The starting design was a nanobody directed at an ImmA/IrrE family metallo-endopeptidase from Mogibacterium. Both chains are numbered sequentially here, without an antibody numbering scheme.

Target sequence: MTRYEKLLAEYEDRVSVYERPSLIDGFIIDDCILINTHLTESEKLCILAEELGHYETSVGDLTFLDSIPKLKQEYRARKWGIEKICPYSTIQTAISNGCSNVYELSEELDLSVNFLNEALRYYNFI

Starting nanobody: QVQLQESGGGSVQAGGSLRLSCVASGSTDSIDFLDWYRQAPGKQRELVAGIFGGGGTYYGDFVKGRFTISRDNAKNTVYLQMDSLKPEDTAVYYCAALTEESYGEDEYYWGHGTQVTVSS

Predicted starting complex, target first:
Amino acid sequence: MTRYEKLLAEYEDRVSVYERPSLIDGFIIDDCILINTHLTESEKLCILAEELGHYETSVGDLTFLDSIPKLKQEYRARKWGIEKICPYSTIQTAISNGCSNVYELSEELDLSVNFLNEALRYYNFI
Amino acid sequence: QVQLQESGGGSVQAGGSLRLSCVASGSTDSIDFLDWYRQAPGKQRELVAGIFGGGGTYYGDFVKGRFTISRDNAKNTVYLQMDSLKPEDTAVYYCAALTEESYGEDEYYWGHGTQVTVSS
Repeated sequence: MTRYEKLLAEYEDRVSVYERPSLIDGFIIDDCILINTHLTESEKLCILAEELGHYETSVGDLTFLDSIPKLKQEYRARKWGIEKICPYSTIQTAISNGCSNVYELSEELDLSVNFLNEALRYYNFI
Repeated sequence: QVQLQESGGGSVQAGGSLRLSCVASGSTDSIDFLDWYRQAPGKQRELVAGIFGGGGTYYGDFVKGRFTISRDNAKNTVYLQMDSLKPEDTAVYYCAALTEESYGEDEYYWGHGTQVTVSS
């Protein structure tokens, strides 16, 4: 099973995931996640982790109408996704194995460059 | 459990500067947001500035570049540099933290506050 398929299986009893052609990479409403079917497997994994981050960390109160509460919610969702599929030790091991830039990390870890840049900033590598 | 202690408040003339400090202790690694709030008499508390646990800063709309938040991780201390102070900035300033296990405002840890008074 791919990493994406393993993560889908872990959540199969809790969320419904649909793959469809879309102009956006993914979104979540309640317990329903849509992922753009045209993404690569590594991109789908990264998007799924991000949407599951919203699922796991979302506050049900929608009174957050200004930019600061939204930024805090996005930070928690992003933190969750990063820690779920890209733990700190995973990056450290890849660097120890010779990866020296985000593109080598992307190939080694099978994660998108955009996701890895966010993870590197989160862990203060950059 | 997180404990927060503010310091650095005082009286200053309009246009002056103050630097507030917030020292955090306890389970500080679990802090997702460390914020400064302020409350003037008869008004609701309002967000001034904050820092995410993983880095990155945010500011309330009224700050408009006058205040700068920063962190010294070695001292578990967050600073609020307040420049170009106005009488409207007169308030009690509170340090507040929300941990990764906490959700909602009722689960913030609060300091005791430090008074800032700006005279014209």

The nanobody sat against a target helix bearing Ile68, Leu71, Lys72, Tyr75, Arg76 and Lys79. Its Asp32, Asp35 and Glu100 formed salt bridges with the basic residues, while its Phe33, Leu47, Phe52, Tyr58 and Tyr103 supplied packing. All structures and effects on binding described here came from computation, not laboratory measurement. Each variant was built on the best design so far, called the reference, and substitutions always refer to the nanobody.

The first variant was F33L/Y58F. Phe33 in CDR1 had packed against target Lys72, Tyr75 and Arg76, and Tyr58 in CDR2 against Ile68 and Lys72. Versus the reference, it was predicted to bind far worse. No reliable pose emerged, and the loss of either the ring at 33 or the hydroxyl at 58 may have mattered.

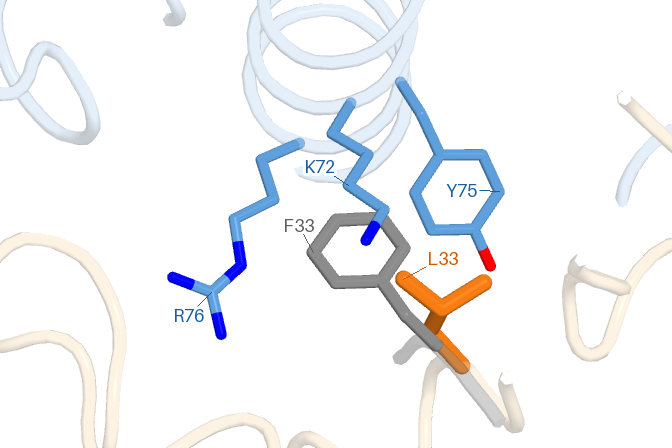
F33L laid onto the earlier pose by target Lys72, Tyr75 and Arg76, with the old side chain gray, the new one orange and target residues blue. Here and below, any dashes link polar atoms that lie close in one sampled model; the text goes by what most predictions agree on, which may be fewer bonds.

Next came T28I/D29A/Y103W. Thr28 and Asp29 had no lasting contacts, while Tyr103 in CDR3 rested on target Val59 and Arg76. These substitutions left the predicted association about unchanged. Trp103 kept that packing and added Thr57, suggesting room for a larger ring, but the reference stayed.

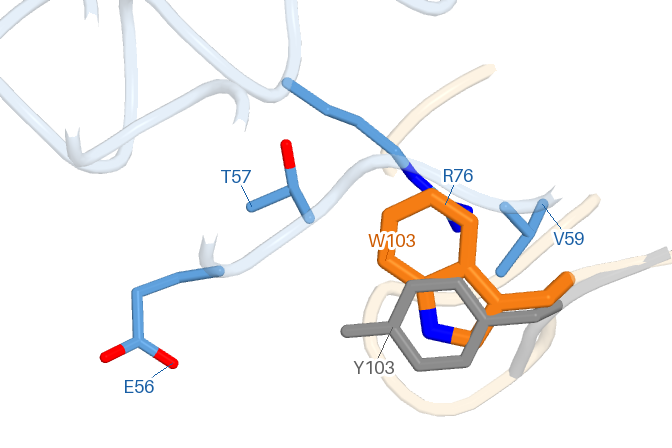
Y103W beside target Thr57, Val59 and Arg76.

G54D/L98P/Y103W changed that tyrosine again, along with Gly54, whose backbone hydrogen-bonded to target Tyr75, and Leu98, which grazed Arg76. The predicted effect was stronger binding, and this became the reference. Asp54 packed on Tyr75 and Arg121 and formed a salt bridge with Arg78, Pro98 still grazed Arg76, and Trp103 lay on Gln73. The nanobody's Arg71 and Asn73 gained hydrogen bonds to target Asn124, although Phe33 and Thr99 lost contacts. An acid plausibly suited this basic patch, but its contribution was not isolated.

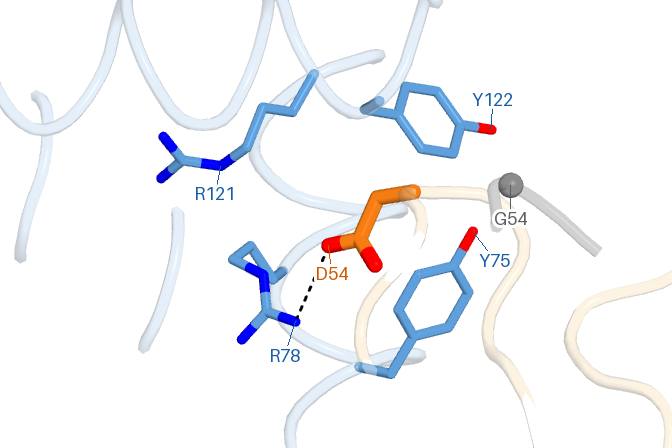
G54D among target Tyr75, Arg78 and Arg121.

T28I/D54G/W103R altered the free Thr28, the Asp54 paired with target Arg78, and the Trp103 on Gln73. Versus the new reference, it was predicted to bind far worse. It could not be placed with confidence. Since Ile28 and Gly54 had been tolerated earlier, suspicion fell on Arg103, a positive charge facing a basic surface.

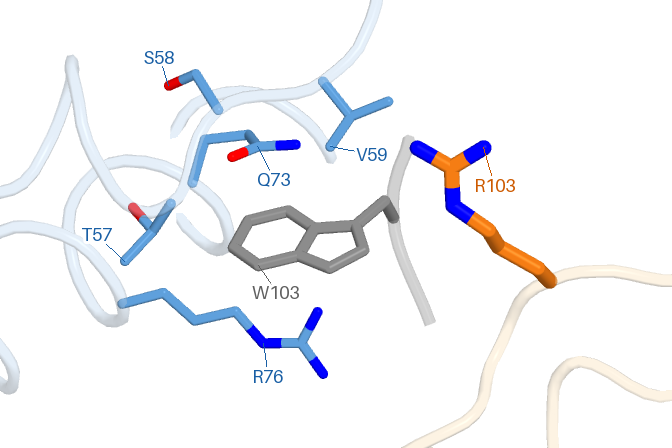
W103R laid onto the earlier pose near target Val59, Gln73 and Arg76.

In P98D/D106W, Pro98 had only brushed target Arg76, and Asp106 had no regular partner. The pair weakened the modelled association. Asp98 formed salt bridges with Lys72 and Arg76, Trp106 packed on Thr57, Val59 and Arg76, and the contacts of Phe33 and Thr99 returned. However, the nanobody's Asp54 lost Arg78 and its Tyr108 lost a hydrogen bond to Lys72. The new contacts apparently did not repay the rearrangement.

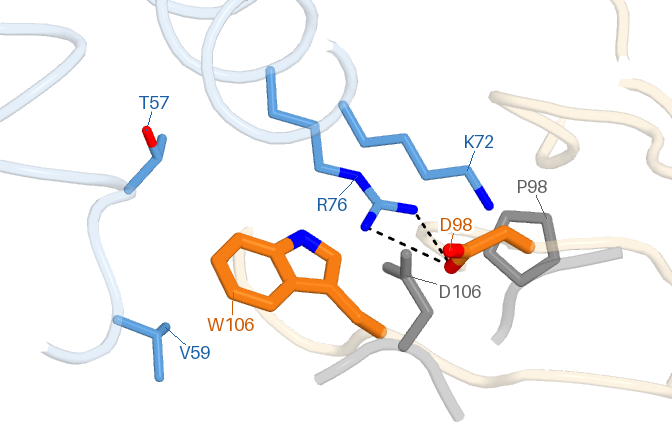
P98D/D106W by target Thr57, Val59, Lys72 and Arg76, with the old binder laid onto the new pose.

D32R/F33Q/D35Y rewrote CDR1. Asp32 had packed on target Tyr75 and paired with Arg76 and Lys79, Phe33 had leaned on Lys72, and Asp35 had formed a salt bridge with that lysine. The expected effect was much weaker binding. No dependable pose remained, probably because acids and a ring were removed while a positive charge was added opposite a basic helix.

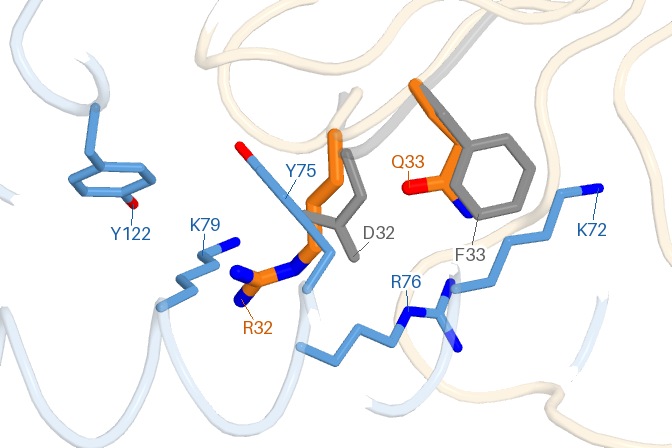
D32R/F33Q laid onto the earlier pose by target Lys72, Tyr75, Arg76 and Lys79.

D35S/Y58Q/D106Y replaced the Asp35 paired with target Lys72, the Tyr58 covering Ile68 and Lys72, and the unengaged Asp106. Versus the reference, it was expected to bind far worse. Its placement was uncertain, perhaps because Lys72 lost both a charge partner and an aromatic neighbour.

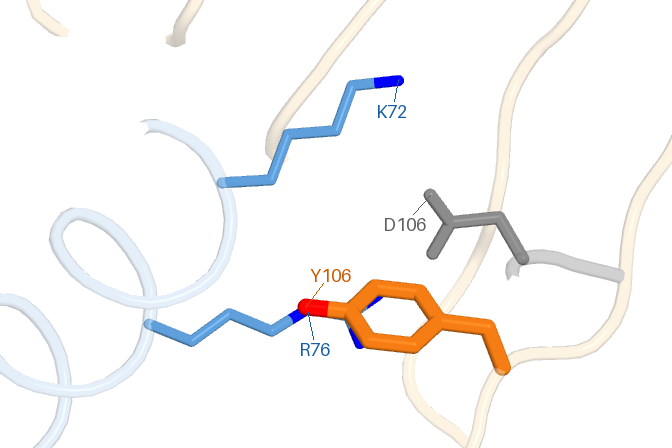
D106Y laid onto the earlier pose near target Lys72 and Arg76.

Then came D54T/Y59F/Y108H. Asp54 had paired with target Arg78, Tyr59 had skimmed Ile68, and Tyr108 had hydrogen-bonded to Lys72. Relative to the reference, the predicted association weakened. Thr54 packed on Tyr75, Arg121 and Tyr122 but offered no charge, Phe59 still skimmed Ile68, and His108 made no lasting contact. The hydrogen bonds to target Asn124 also disappeared, so lost polar contacts were a plausible cause.

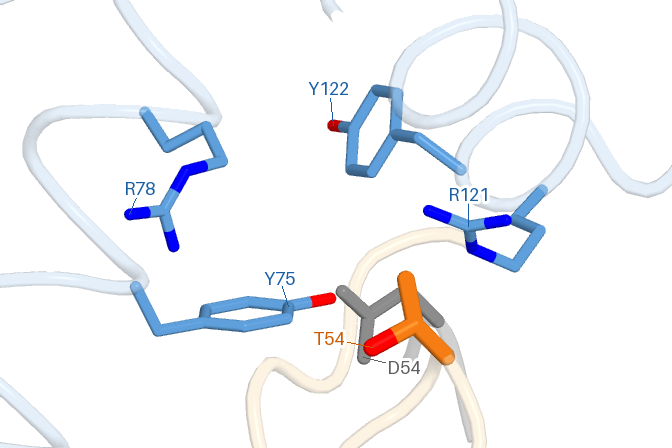
D54T among target Tyr75, Arg78, Arg121 and Tyr122.

D32T/Y58Q/W103F changed the acid bridging target Arg76 and Lys79, the ring on Ile68 and Lys72, and the ring on Gln73. The computed effect was far weaker binding. No trustworthy pose was found. Tyrosine had served at 103, so the losses at 32 and 58 seemed likelier causes than the smaller ring.

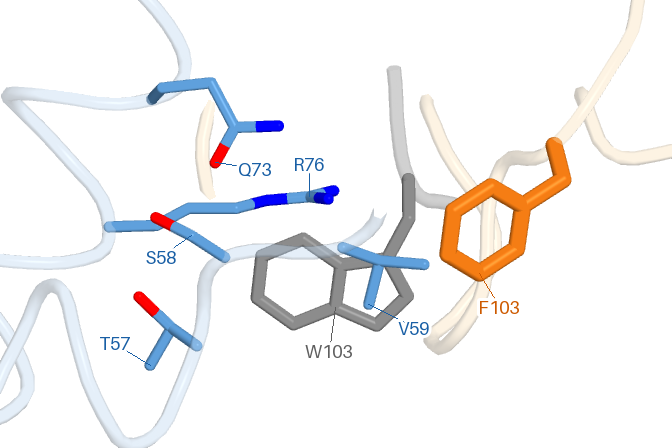
W103F laid onto the earlier pose near target Val59, Gln73 and Arg76.

D32G/G53I/G104T took the same acid from target Arg76 and Lys79, along with Gly53, which lightly touched Tyr75 and Asn124, and Gly104, which had no steady partner. Versus the reference, it was predicted to bind much worse. The pose was again unresolved, consistent with a need for Asp32, though replacing flexible glycines with branched residues might also have strained the loops.

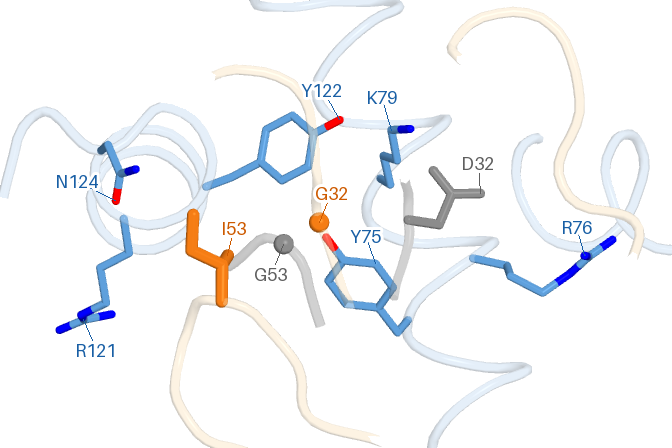
D32G/G53I laid onto the earlier pose by target Tyr75, Arg76, Lys79 and Asn124.

G53F/D54G/W103E altered the lightly touching Gly53, the Asp54 paired with target Arg78, and the Trp103 on Gln73. It weakened the computed association. Phe53 found little to pack against, Gly54 made backbone hydrogen bonds to Tyr75 and Tyr122, and Glu103 merely grazed Val59. The bonds to target Asn124 were lost. An acid at 103 seemed a poor replacement for a ring, even near basic residues.

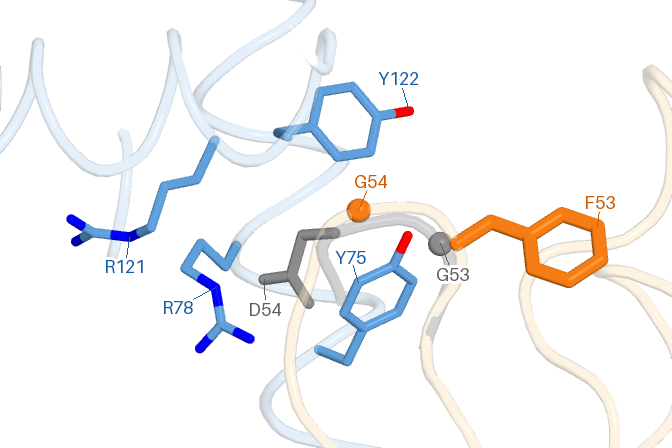
G53F/D54G by target Tyr75, Arg78, Arg121 and Tyr122.

T99R/G104D changed CDR3, where Thr99 just reached target Arg76 and Gly104 made no regular contact. The expected effect was stronger binding, and this became the reference. Arg99 still only brushed Arg76, and Asp104 stayed free. Trp103 now also packed on target Lys72, while Tyr108 lost its hydrogen bond there. The contacts did not clearly explain the gain, though the loop may have settled differently.

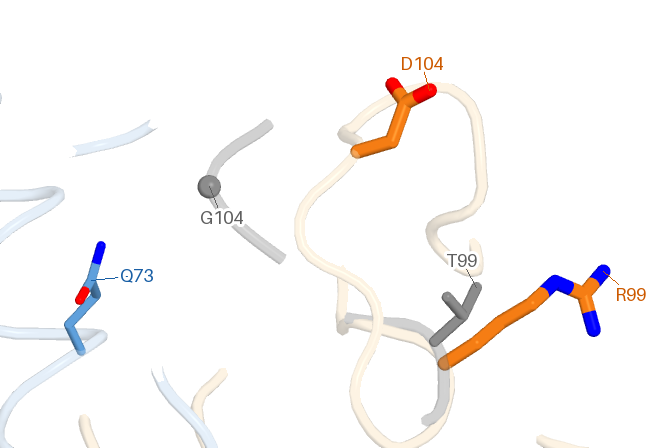
T99R/G104D near target Gln73.

In G53Y/D54N/W103R, Gly53 had grazed target Tyr75 and Asn124, Asp54 had paired with Arg78, and Trp103 had spread across Val59, Lys72, Gln73 and Arg76. Versus the reference, it was predicted to bind far worse. Tyr53 packed on Asn124 and hydrogen-bonded to it, while Asn54 kept its packing without the salt bridge. Arg103 sat close to target Arg76, which lost its bridge to Asp32. Repulsion between like charges probably contributed.

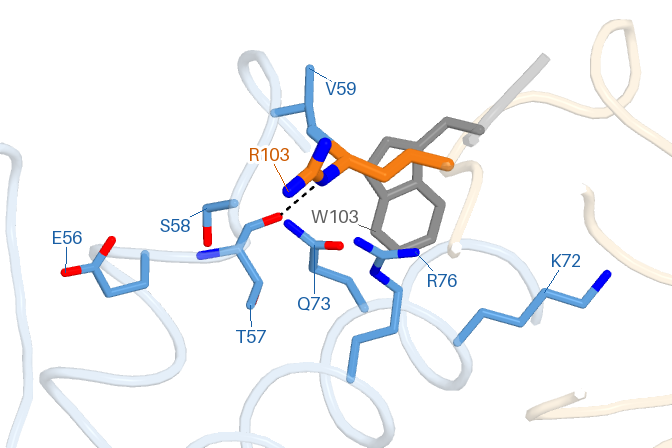
W103R by target Val59, Lys72, Gln73 and Arg76.

T28I/D29A/Y108N replaced the unengaged Thr28 and Asp29, and Tyr108, by now only just touching target Lys72. It strengthened the predicted association and became the reference. Ile28 and Asn108 made no steady contact, and Ala29 grazed Asn124. Elsewhere, Asp32 packed on target Arg76, and the backbones of Gly53 and Arg99 hydrogen-bonded to Asn124 and Arg76, respectively. The benefit therefore seemed indirect, perhaps through better seating of the loops.

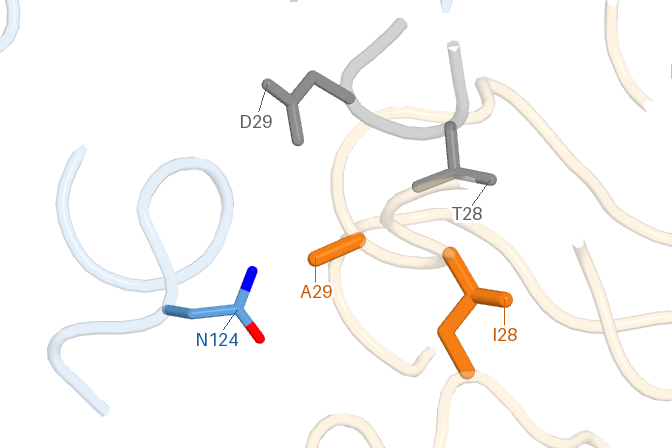
T28I/D29A near target Asn124, with the old binder laid onto the new pose.

G53Y/Y58I/Y59V changed Gly53, with its backbone bond to target Asn124, Tyr58 on Ile68 and Lys72, and Tyr59 at the edge of Ile68. The predicted effect was far weaker binding. No credible pose emerged. Tyr53 had allowed a pose before, so losing Tyr58 was a reasonable, though unproven, explanation.

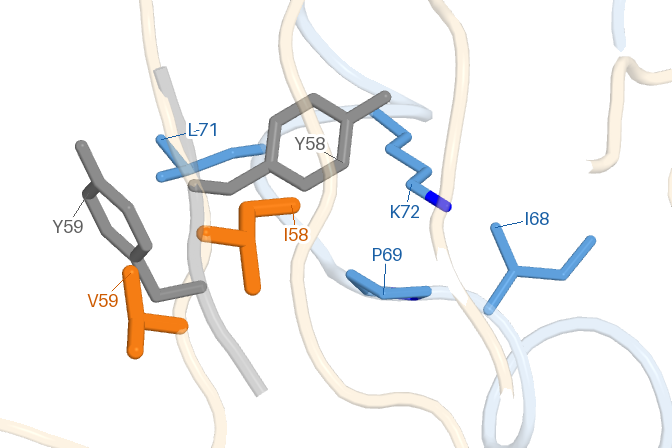
Y58I/Y59V by target Ile68, Leu71 and Lys72.

The best design overall thus carried T28I/D29A/G54D/L98P/T99R/Y103W/G104D/Y108N. It had a confidently modelled interface and was predicted to bind far better than the start.

Final nanobody: QVQLQESGGGSVQAGGSLRLSCVASGSIASIDFLDWYRQAPGKQRELVAGIFGDGGTYYGDFVKGRFTISRDNAKNTVYLQMDSLKPEDTAVYYCAAPREESWDEDENYWGHGTQVTVSS

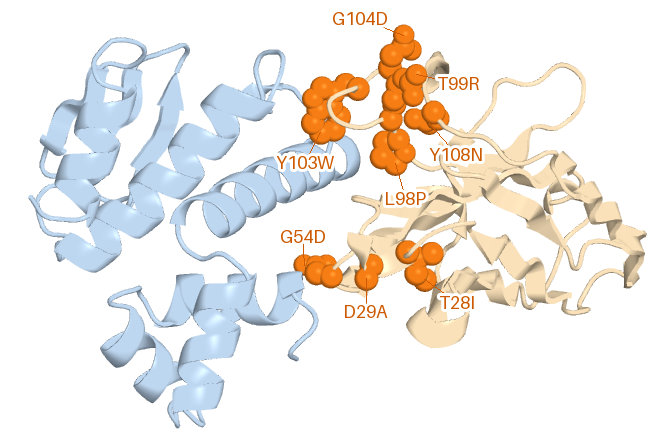
The final complex, with the target pale blue, the binder pale orange and side chains that differ from the start as orange spheres.

For this target, the predictions favored acids facing the basic helix: nanobody Asp32 against Arg76 and Lys79, Asp35 against Lys72, and Glu100 against Lys79. They favored hydrophobic and aromatic packing around those charges, with Leu47 and Tyr58 on target Ile68, Phe52 on Leu71, Lys72 and Tyr75, and Phe33 on Lys72 and Arg76. Position 103 suited a large ring, with tryptophan spanning target Val59, Lys72, Gln73 and Arg76. In CDR2, glycine was preferred at 53, its backbone bonding to target Asn124, and aspartate at 54, packing on Tyr75 and Arg121, although its bridge to Arg78 was absent from the final model.

The predictions disfavored removing Asp32 or Asp35, replacing Phe33 or Tyr58, adding bulk at 53, and putting either charge at 103, especially a positive one. Because substitutions always came in groups, these preferences remained inferences. Extra contacts alone did not ensure stronger predicted binding, and some gains came with changes that scarcely touched the target.